# Fitting a minibinder to the head-tail joining protein

The site on the head-tail joining protein posed a mixed chemical problem. Its methionines and phenylalanines offered oily surface to bury, but among them lay amides and charged groups, which need new partners when a binder displaces their water. Every structure and binding outcome described here was computed, and none was measured.

Target sequence: MLTVEEIKNNLRIDYDEDDTYLEMLLGAAQLYILGSIEVTVLPDDPKTNTLVFMLVSLWYENRVPATNALQQQVPFTITAMIHQLRGLTHGEYQNIQAESADNTTSDDTLTKRVL

Starting minibinder, 76 residues: DNLTFEQFKELAMRAMANLYNAFGDGESLERPKRELLAFLREMRAAFAADDERRRIVDEYLRGYRIFVRYVELQRQ

Predicted structure:
């Protein structure tokens, strides 16, 4: 899971005055991605962490208020990343939706080791 | 080529997806980095006289540079 300290290191921020703001942006970025790819838990993997960083970096550099971050338009790089992540999740959801009448496969998919 | 701006956007999206997937798959980023950058530069040149579209492509280039910096640091 990406942390505020990792974000600060990548943005070369060596002071603490923006820590609360960065924490709020990090939370907003996670919520944005959760809604965009329609999952309940974000995977802790390099592609997802890159997307989180890109959102926080974009909003931080533009000083977007954290309360407005979820309503912002995003650049094409972020849209492309979302589409790729949705493609993976959508494939899993298509299988679940096709058997939507109480299918335990969705629970097994969440554990990963059954598939 | 008489590509529309929307057609250029679609191709840029595909080139970005190739770069993103190469990163996620642990593959070399050198080719997909060069291809996306070259494409964005071509796009910028194609719309250089259109101030609004040129500004949009400049934002695409900024996003590219932020992405590349981040992922290259992760592969240290």
């Amino acid at each position: 899971m990406l942390t505020v300290e990792e974000i600060k290191n990548n943005l070369r921020i060596d002071y603490d005055e923006d820590d609360t703001y960065l924490e709020m942006l990090l939370g907003a970025a996670q919520l944005y991605i959760l809604g965009s790819i329609e999952v309940t838990v974000l995977p802790d993997d390099p592609k997802t962490n890159t997307l989180v960083f890109m959102l926080v970096s974009l909003w931080y550099e533009n000083r977007v208020p954290a309360t407005n971050a979820l309503q912002q338009q995003v650049p094409f790089t972020i849209t492309a990343m979302i589409h790729q992540l949705r493609g993976l999740t959508h494939g899993e959801y298509q299988n679940i939706q096709a058997e939507s009448a109480d299918n335990t496969t969705s629970d097994d998919t969440l554990t990963k080791r059954v598939l | 080529d008489n590509l529309t701006f929307e057609q250029f956007k679609e191709l840029a999206m595909r080139a970005m997806a190739n770069l993103y997937n190469a990163f996620g798959d642990g593959e070399s980023l050198e080719r997909p980095k060069r291809e996306l950058l070259a494409f964005l530069r071509e796009m910028r040149a194609a719309f250089a006289a259109d101030d609004e579209r040129r500004r949009i492509v400049d934002e695409y280039l900024r996003g590219y540079r932020i992405f590349v910096r981040y992922v290259e640091l992760q592969r240290q």

In the starting model, binder helix 1 laid Met13, Met16 and Tyr20 along the target helix bearing Phe76, Met81 and Gln84. Helix 2 helped cover target Phe76, while helix 3 set Ile66, Phe67 and Tyr70 against the patch around target Thr50, Phe53 and Met54. Each mutant was made from, and compared with, the best design so far, called the template.

## Phe67→Ile + Tyr70→Gly

With Phe67→Ile + Tyr70→Gly, predicted binding was weaker. Binder Phe67 had covered target Thr50, Met54 and Met81, and Tyr70 had rested on target Asn10, Thr50 and Phe53. The mutant could not be placed reliably. Losing both rings probably removed much of the packing surface of helix 3, though their shares could not be separated.

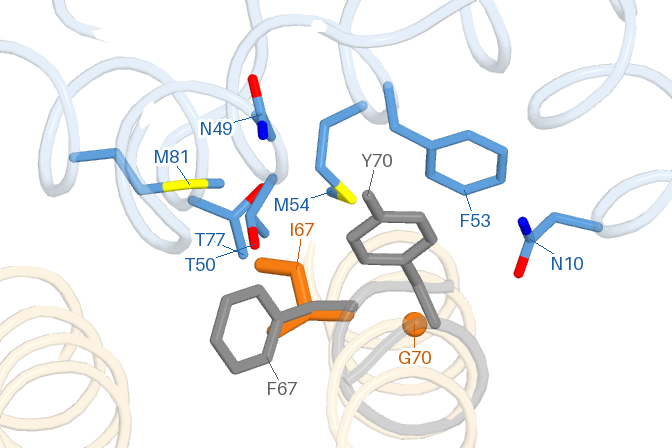
Phe67→Ile + Tyr70→Gly overlaid on the earlier pose, with old side chains gray, new ones orange and target residues, including Thr50, Phe53 and Met54, blue. Only one of the repeated predictions is pictured each time, with dashes for its possible hydrogen bonds; the description keeps to bonds found in a majority of the models.

## Ala17→Phe + Tyr64→Met

Ala17→Phe + Tyr64→Met was predicted to diminish binding. Binder Ala17 had sat against target Gln84, while Tyr64 only grazed target Thr77. A rigid ring may have fitted poorly beside Gln84, or replacing the tyrosine may have unsettled helix 3, but no dependable pose emerged to distinguish these ideas.

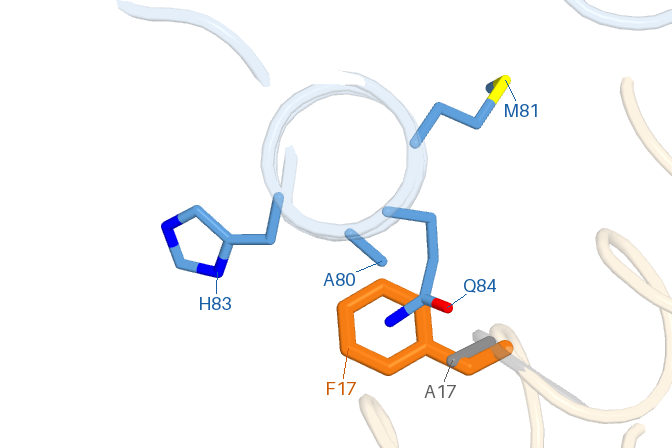
Ala17→Phe overlaid on the earlier pose, near target Ala80, Met81, His83 and Gln84.

## Phe39→Ile

Predicted binding was much stronger after Phe39→Ile, and this mutant became the template. Neither side chain at this helix 2 position kept steady contact with the target. Elsewhere, binder Tyr20 gained packing against target Thr50 and lost it against Leu85, a shift that hardly explained so large a gain. Smaller, branched isoleucine may have let the binder's helices settle together more favorably.

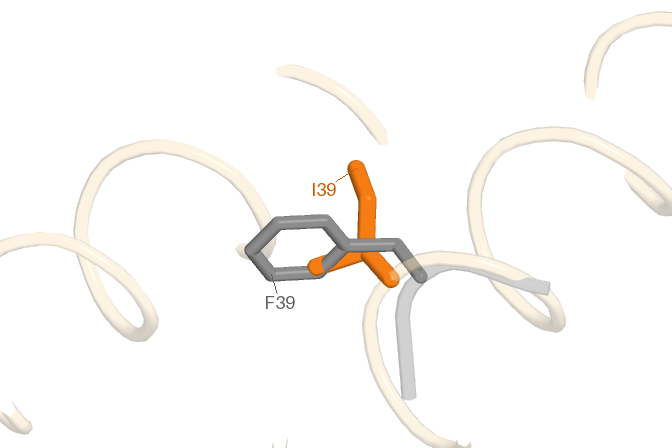
Phe39→Ile, with the old binder overlaid on the new pose and no target residue near enough to draw.

## Glu10→Thr

Glu10→Thr left predicted binding essentially unchanged and was not kept. Neither residue at this helix 1 position engaged the target consistently, so removing the negative charge had no obvious interaction to make or break.

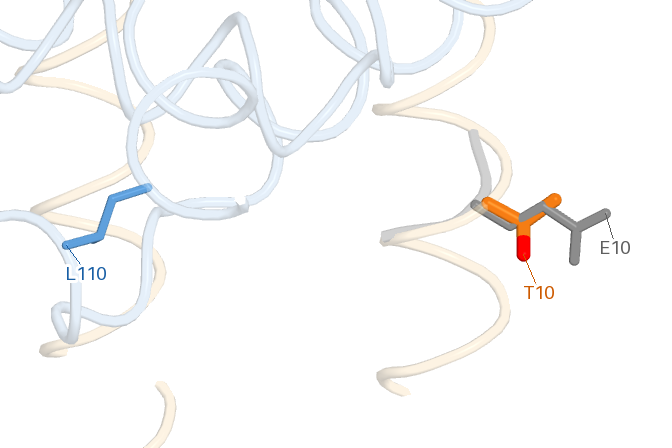
Glu10→Thr, shown with target Leu110.

## Ile66→Gln

Ile66→Gln was predicted to diminish binding sharply. In the template, binder Ile66 lay against target Phe53 and Met54, whereas the mutant had no trustworthy bound arrangement. Glutamine carries an amide that is costly to bury without hydrogen-bond partners, which probably made it a poor match for this nonpolar patch.

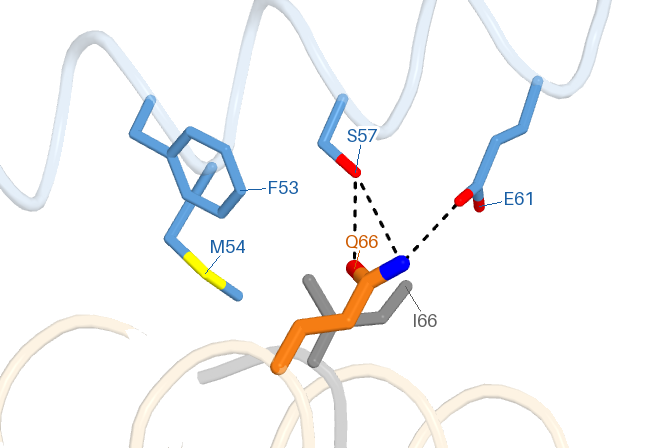
Ile66→Gln among target Phe53, Met54, Ser57 and Glu61.

## Gly24→Asp + Leu73→Thr

The mutant carrying Gly24→Asp + Leu73→Thr had far weaker predicted binding. Binder Gly24 had only brushed target Lys47, as Leu73 had target Asn10, and the mutant's placement was uncertain. Such light contacts did not explain the loss. Glycine allows backbone shapes and close approaches that aspartate may not, and threonine suits helices less than leucine, so either edit could have disturbed the binder's shape.

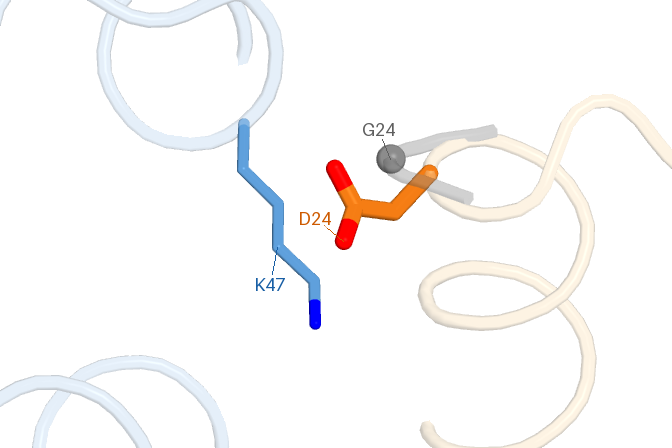
Gly24→Asp beside target Lys47.

## Arg14→Asn + Met16→Phe

Arg14→Asn + Met16→Phe made predicted binding weaker. Binder position 14 gave up a faint contact with target Asp107 and Leu110. Phe16 kept the methionine's target partners, Thr77, Ala80 and Met81, and added Phe76. However, binder Met13 stopped packing against target Ala80, and binder Asn21 against target Gln84. The stiff ring may have propped its neighbors away, although neither edit was tested alone.

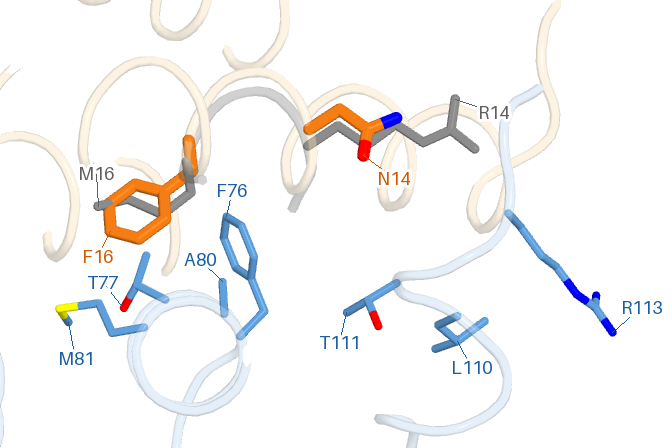
Arg14→Asn + Met16→Phe, with target residues including Phe76, Ala80, Met81 and Leu110.

## Arg34→Ala

Predicted binding held steady with Arg34→Ala, and the template was retained. This helix 2 position had no lasting target contact before or after, suggesting that its long, charged side chain contributed little to the interface.

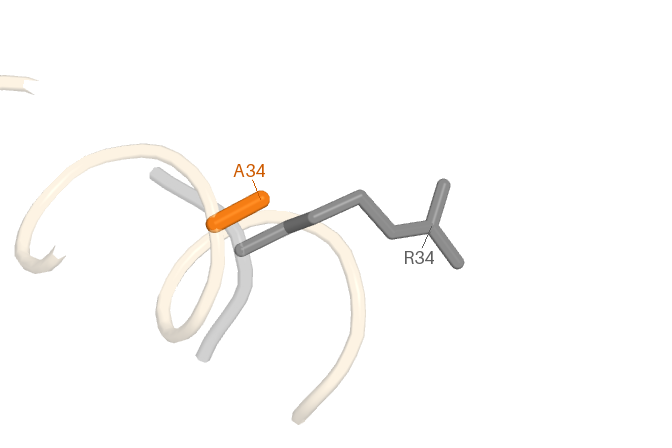
Arg34→Ala, with no target residue close enough to appear.

## Lys9→Gln + Arg14→Ile

Together, Lys9→Gln + Arg14→Ile were predicted to diminish binding. Binder Lys9 had leaned on target Phe76, presumably through the hydrocarbon part of its side chain, and the shorter glutamine did not maintain that contact. Ile14 lost the arginine's marginal reach to target Asp107 and Leu110, while binder Tyr20 regained target Leu85. Uncovering Phe76 was a plausible cause, but the pairing left it unproven.

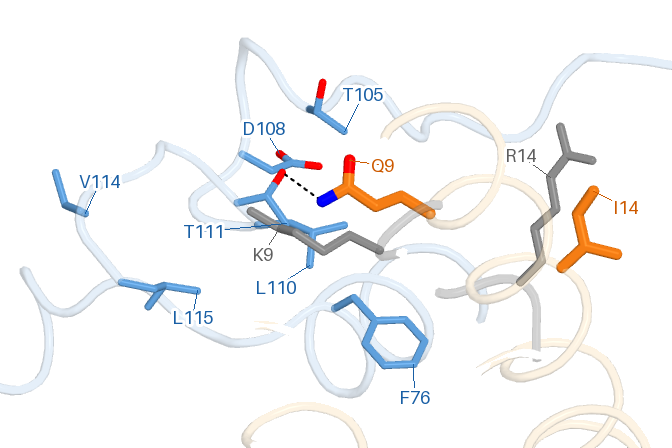
Lys9→Gln + Arg14→Ile, with target residues including Phe76, Asp108 and Leu110.

## Lys9→Phe + Tyr70→Ser

Predicted binding was much weaker for Lys9→Phe + Tyr70→Ser. Binder Phe9 still met target Phe76, but Ser70 retained only target Phe53, losing Asn10 and Thr50. Binder Tyr20 also left Thr50. New contacts from binder Leu73 to target Asn10 and from binder Gln74 to target Thr50 evidently did not compensate. Both mutants that removed the ring at position 70 had thus fared poorly, hinting that its breadth mattered, though each carried another edit.

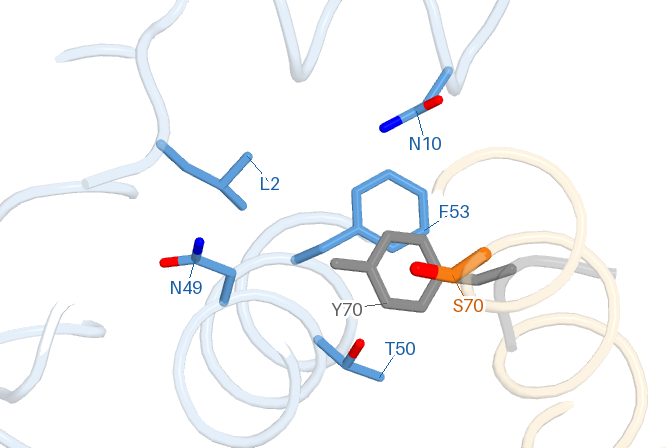
Tyr70→Ser, with target Leu2, Asn10, Asn49, Thr50 and Phe53.

## Asn21→Glu

Asn21→Glu gave weaker predicted binding. Binder Asn21 had hydrogen-bonded to target Lys47 and Gln84, whereas Glu21 was left with a backbone hydrogen bond to Gln84. No salt bridge to Lys47 appeared, despite the opposite charges. Other contacts shifted too, and binder Arg69 lost its hydrogen bond to the backbone of target Asn10. A short amide, able both to donate and to accept hydrogen bonds, apparently suited this polar spot better than a longer carboxylate.

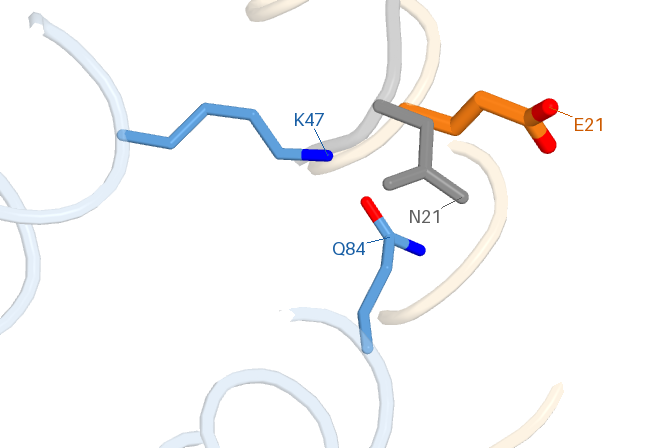
Asn21→Glu beside target Lys47 and Gln84.

## Asp1→Ser + Glu10→Arg

Asp1→Ser + Glu10→Arg was predicted to boost binding, and both edits entered the template. Neither the terminal loop position nor the helix 1 position held a steady target contact, before or after, although binder Tyr20 picked up target Leu85. The contacts offered little explanation. The pair made the binder's net charge more positive, which might have helped at long range, but removing the charge at position 10 alone had made no difference.

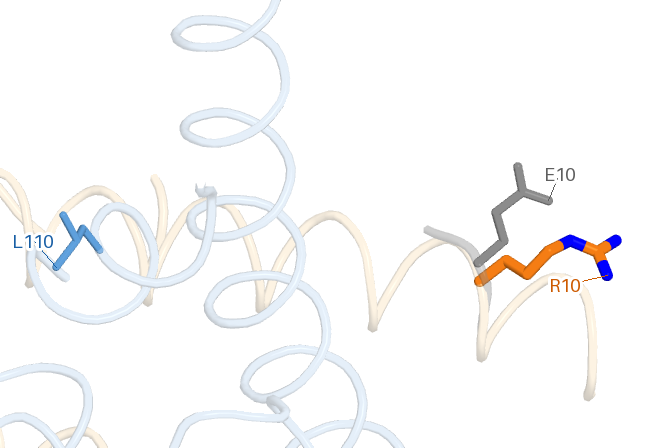
Glu10→Arg, shown with target Leu110.

## Tyr60→Asn + Gly63→Tyr

With Tyr60→Asn + Gly63→Tyr, predicted binding was stronger, and the pair was carried forward. On helix 3, Asn60 preserved the packing against target Pro75 and Phe76 and extended it to Thr77. It also hydrogen-bonded to the backbone of Phe76 and Thr77 and to the Thr77 side chain. Where binder Gly63 had scarcely reached target Met54, Tyr63 covered Met54 and Leu58 and hydrogen-bonded to target Glu61.

Binder Leu40 and Ile56 also closed on target Phe76, and binder Glu59 on target Pro75, while Tyr20 and Ile66 let go of target Leu85 and Phe53, respectively. In effect, the ring moved about one helical turn and left an amide behind. Either change, or both, could have supplied the gain.

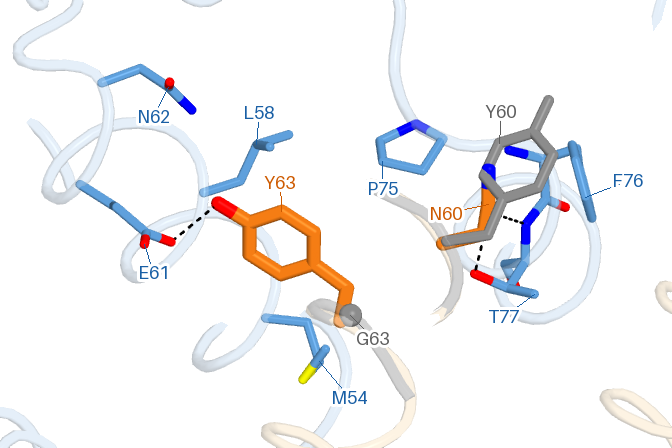
Tyr60→Asn + Gly63→Tyr, with the old binder overlaid on the new pose, near target Met54, Leu58, Glu61, Pro75, Phe76 and Thr77.

## Arg14→Gly + Tyr63→Phe

Arg14→Gly + Tyr63→Phe made no appreciable difference to predicted binding, so the template stood. Binder position 14 had no steady target partner in either form. Phe63 lost the hydrogen bond to target Glu61, but kept Met54 and Leu58 and added target Ser57 and Pro75. The ring therefore seemed more important than its hydroxyl, unless the extra packing offset the loss.

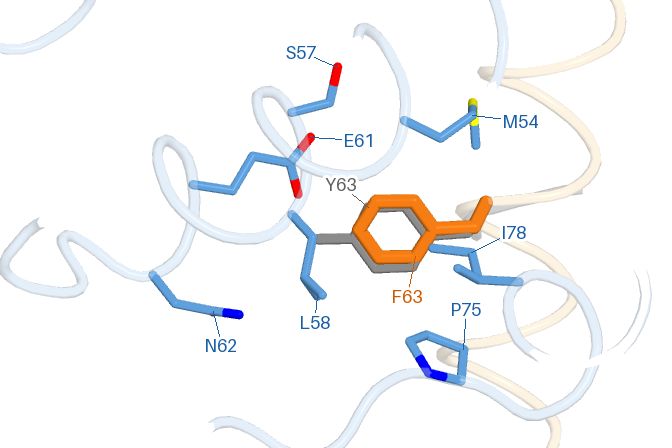
Tyr63→Phe among target residues including Met54, Ser57, Leu58, Glu61 and Pro75.

## Leu73→Glu

After Leu73→Glu, predicted binding was about the same, and the edit was not adopted. A glancing contact with target Asn10 gave way to a salt bridge with target Arg12. At the rim of an interface, such a pair may only repay the cost of shedding water. This tolerance also cast some suspicion on Gly24→Asp in the earlier double mutant, although threonine at position 73 was never tested alone.

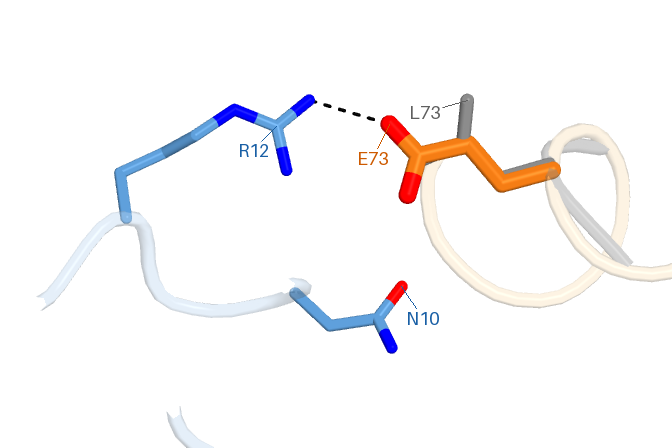
Leu73→Glu near target Asn10 and Arg12.

## Lys9→Ile

Lys9→Ile was predicted neither to boost nor to diminish binding, and lysine stayed. Isoleucine rested against target Phe76 just as lysine had, supporting the inference that this binder position supplied hydrocarbon surface and did not need a charge.

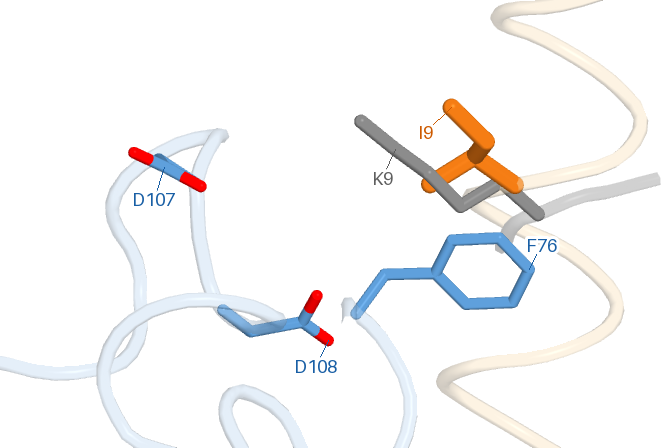
Lys9→Ile, with target Phe76, Asp107 and Asp108.

## Ala17→Arg + Phe23→Asp

Predicted binding was little changed by Ala17→Arg + Phe23→Asp, and neither edit was kept. Binder Arg17 maintained contact with target Gln84 and reached Ala80, so a large, flexible side chain could fit there. Asp23 lost the phenylalanine's packing against target Pro46 and merely skimmed Thr50. Binder Tyr20 also lost Thr50, while binder Leu3 and Leu11 gained contacts around target Leu110. Gains and losses may have cancelled, or each may have been minor.

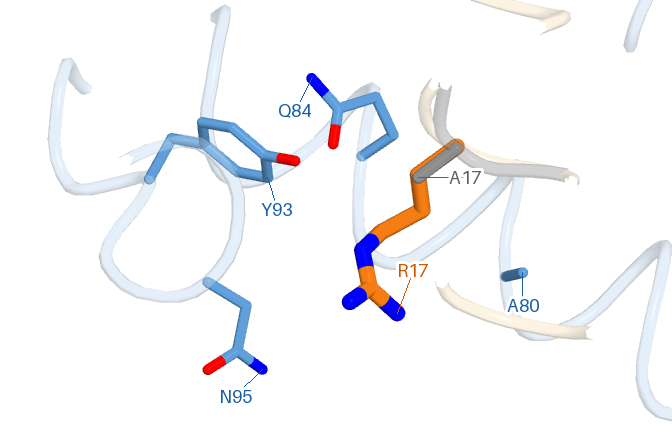
Ala17→Arg, with the old binder overlaid on the new pose, near target Ala80, Gln84, Tyr93 and Asn95.

## Tyr70→Phe

Tyr70→Phe left predicted binding level with the template, which kept its tyrosine. Binder Phe70 still covered target Asn10, Thr50 and Phe53 and also touched Leu2, while binder Ile66 recovered target Phe53. The hydroxyl appeared dispensable as long as the ring remained.

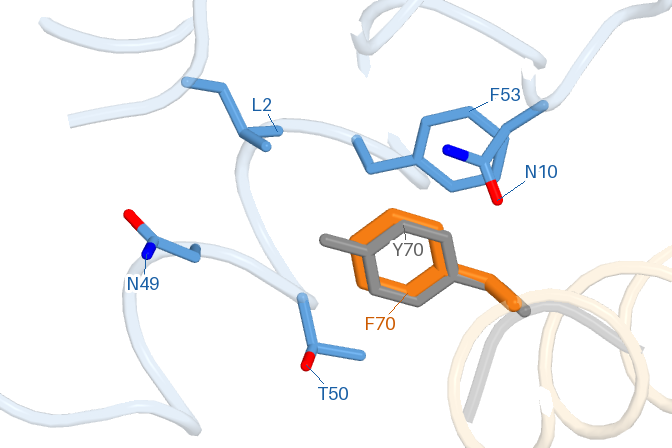
Tyr70→Phe, with target Leu2, Asn10, Asn49, Thr50 and Phe53.

## Asp1→Ser + Glu10→Arg + Phe39→Ile + Tyr60→Asn + Gly63→Tyr

The best design in the series combined these five edits, and its predicted binding was much stronger than that of the start.

Final sequence: SNLTFEQFKRLAMRAMANLYNAFGDGESLERPKRELLAILREMRAAFAADDERRRIVDENLRYYRIFVRYVELQRQ

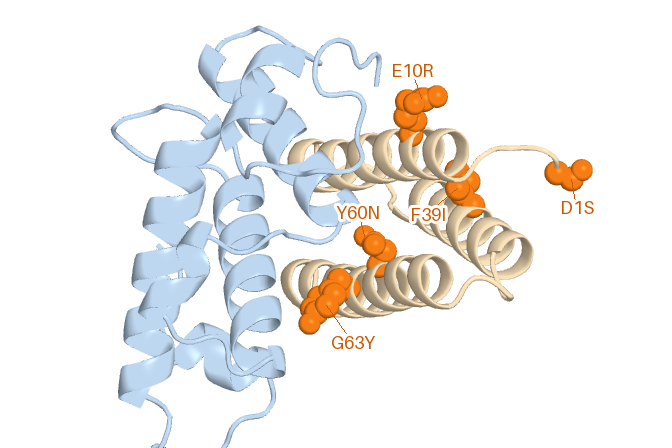
The whole final complex, with the target pale blue, the binder pale orange and side chains that differ from the start as orange spheres.

## What this target wanted from a binder

The predictions favored broad nonpolar cover from binder helix 3 across target Thr50, Phe53, Met54 and Leu58. That meant a hydrophobic side chain at position 66 and, on the less direct evidence of paired edits, aromatic rings at 63, 67 and 70. Tyrosine and phenylalanine served about equally at 63 and 70. Target Phe76 was enclosed by hydrocarbon from all three helices, with lysine or isoleucine acceptable at binder position 9. Further along, flexible binder Met16 and aromatic Tyr20 covered target Met81.

For polar contacts, the favored design used short amides: binder Asn21 against target Lys47 and Gln84, and binder Asn60, introduced together with Tyr63, against the target backbone at Phe76 and Thr77. Away from the interface, the predictions strongly preferred isoleucine to phenylalanine at binder position 39, and also favored Ser1 with Arg10.

They argued most directly against glutamine at binder position 66 and glutamate at 21. Paired edits also cautioned against shrinking the rings at 67 and 70, and against phenylalanine at 16 or 17, glutamine at 9 and aspartate at 24. An added salt bridge at the rim brought no predicted gain.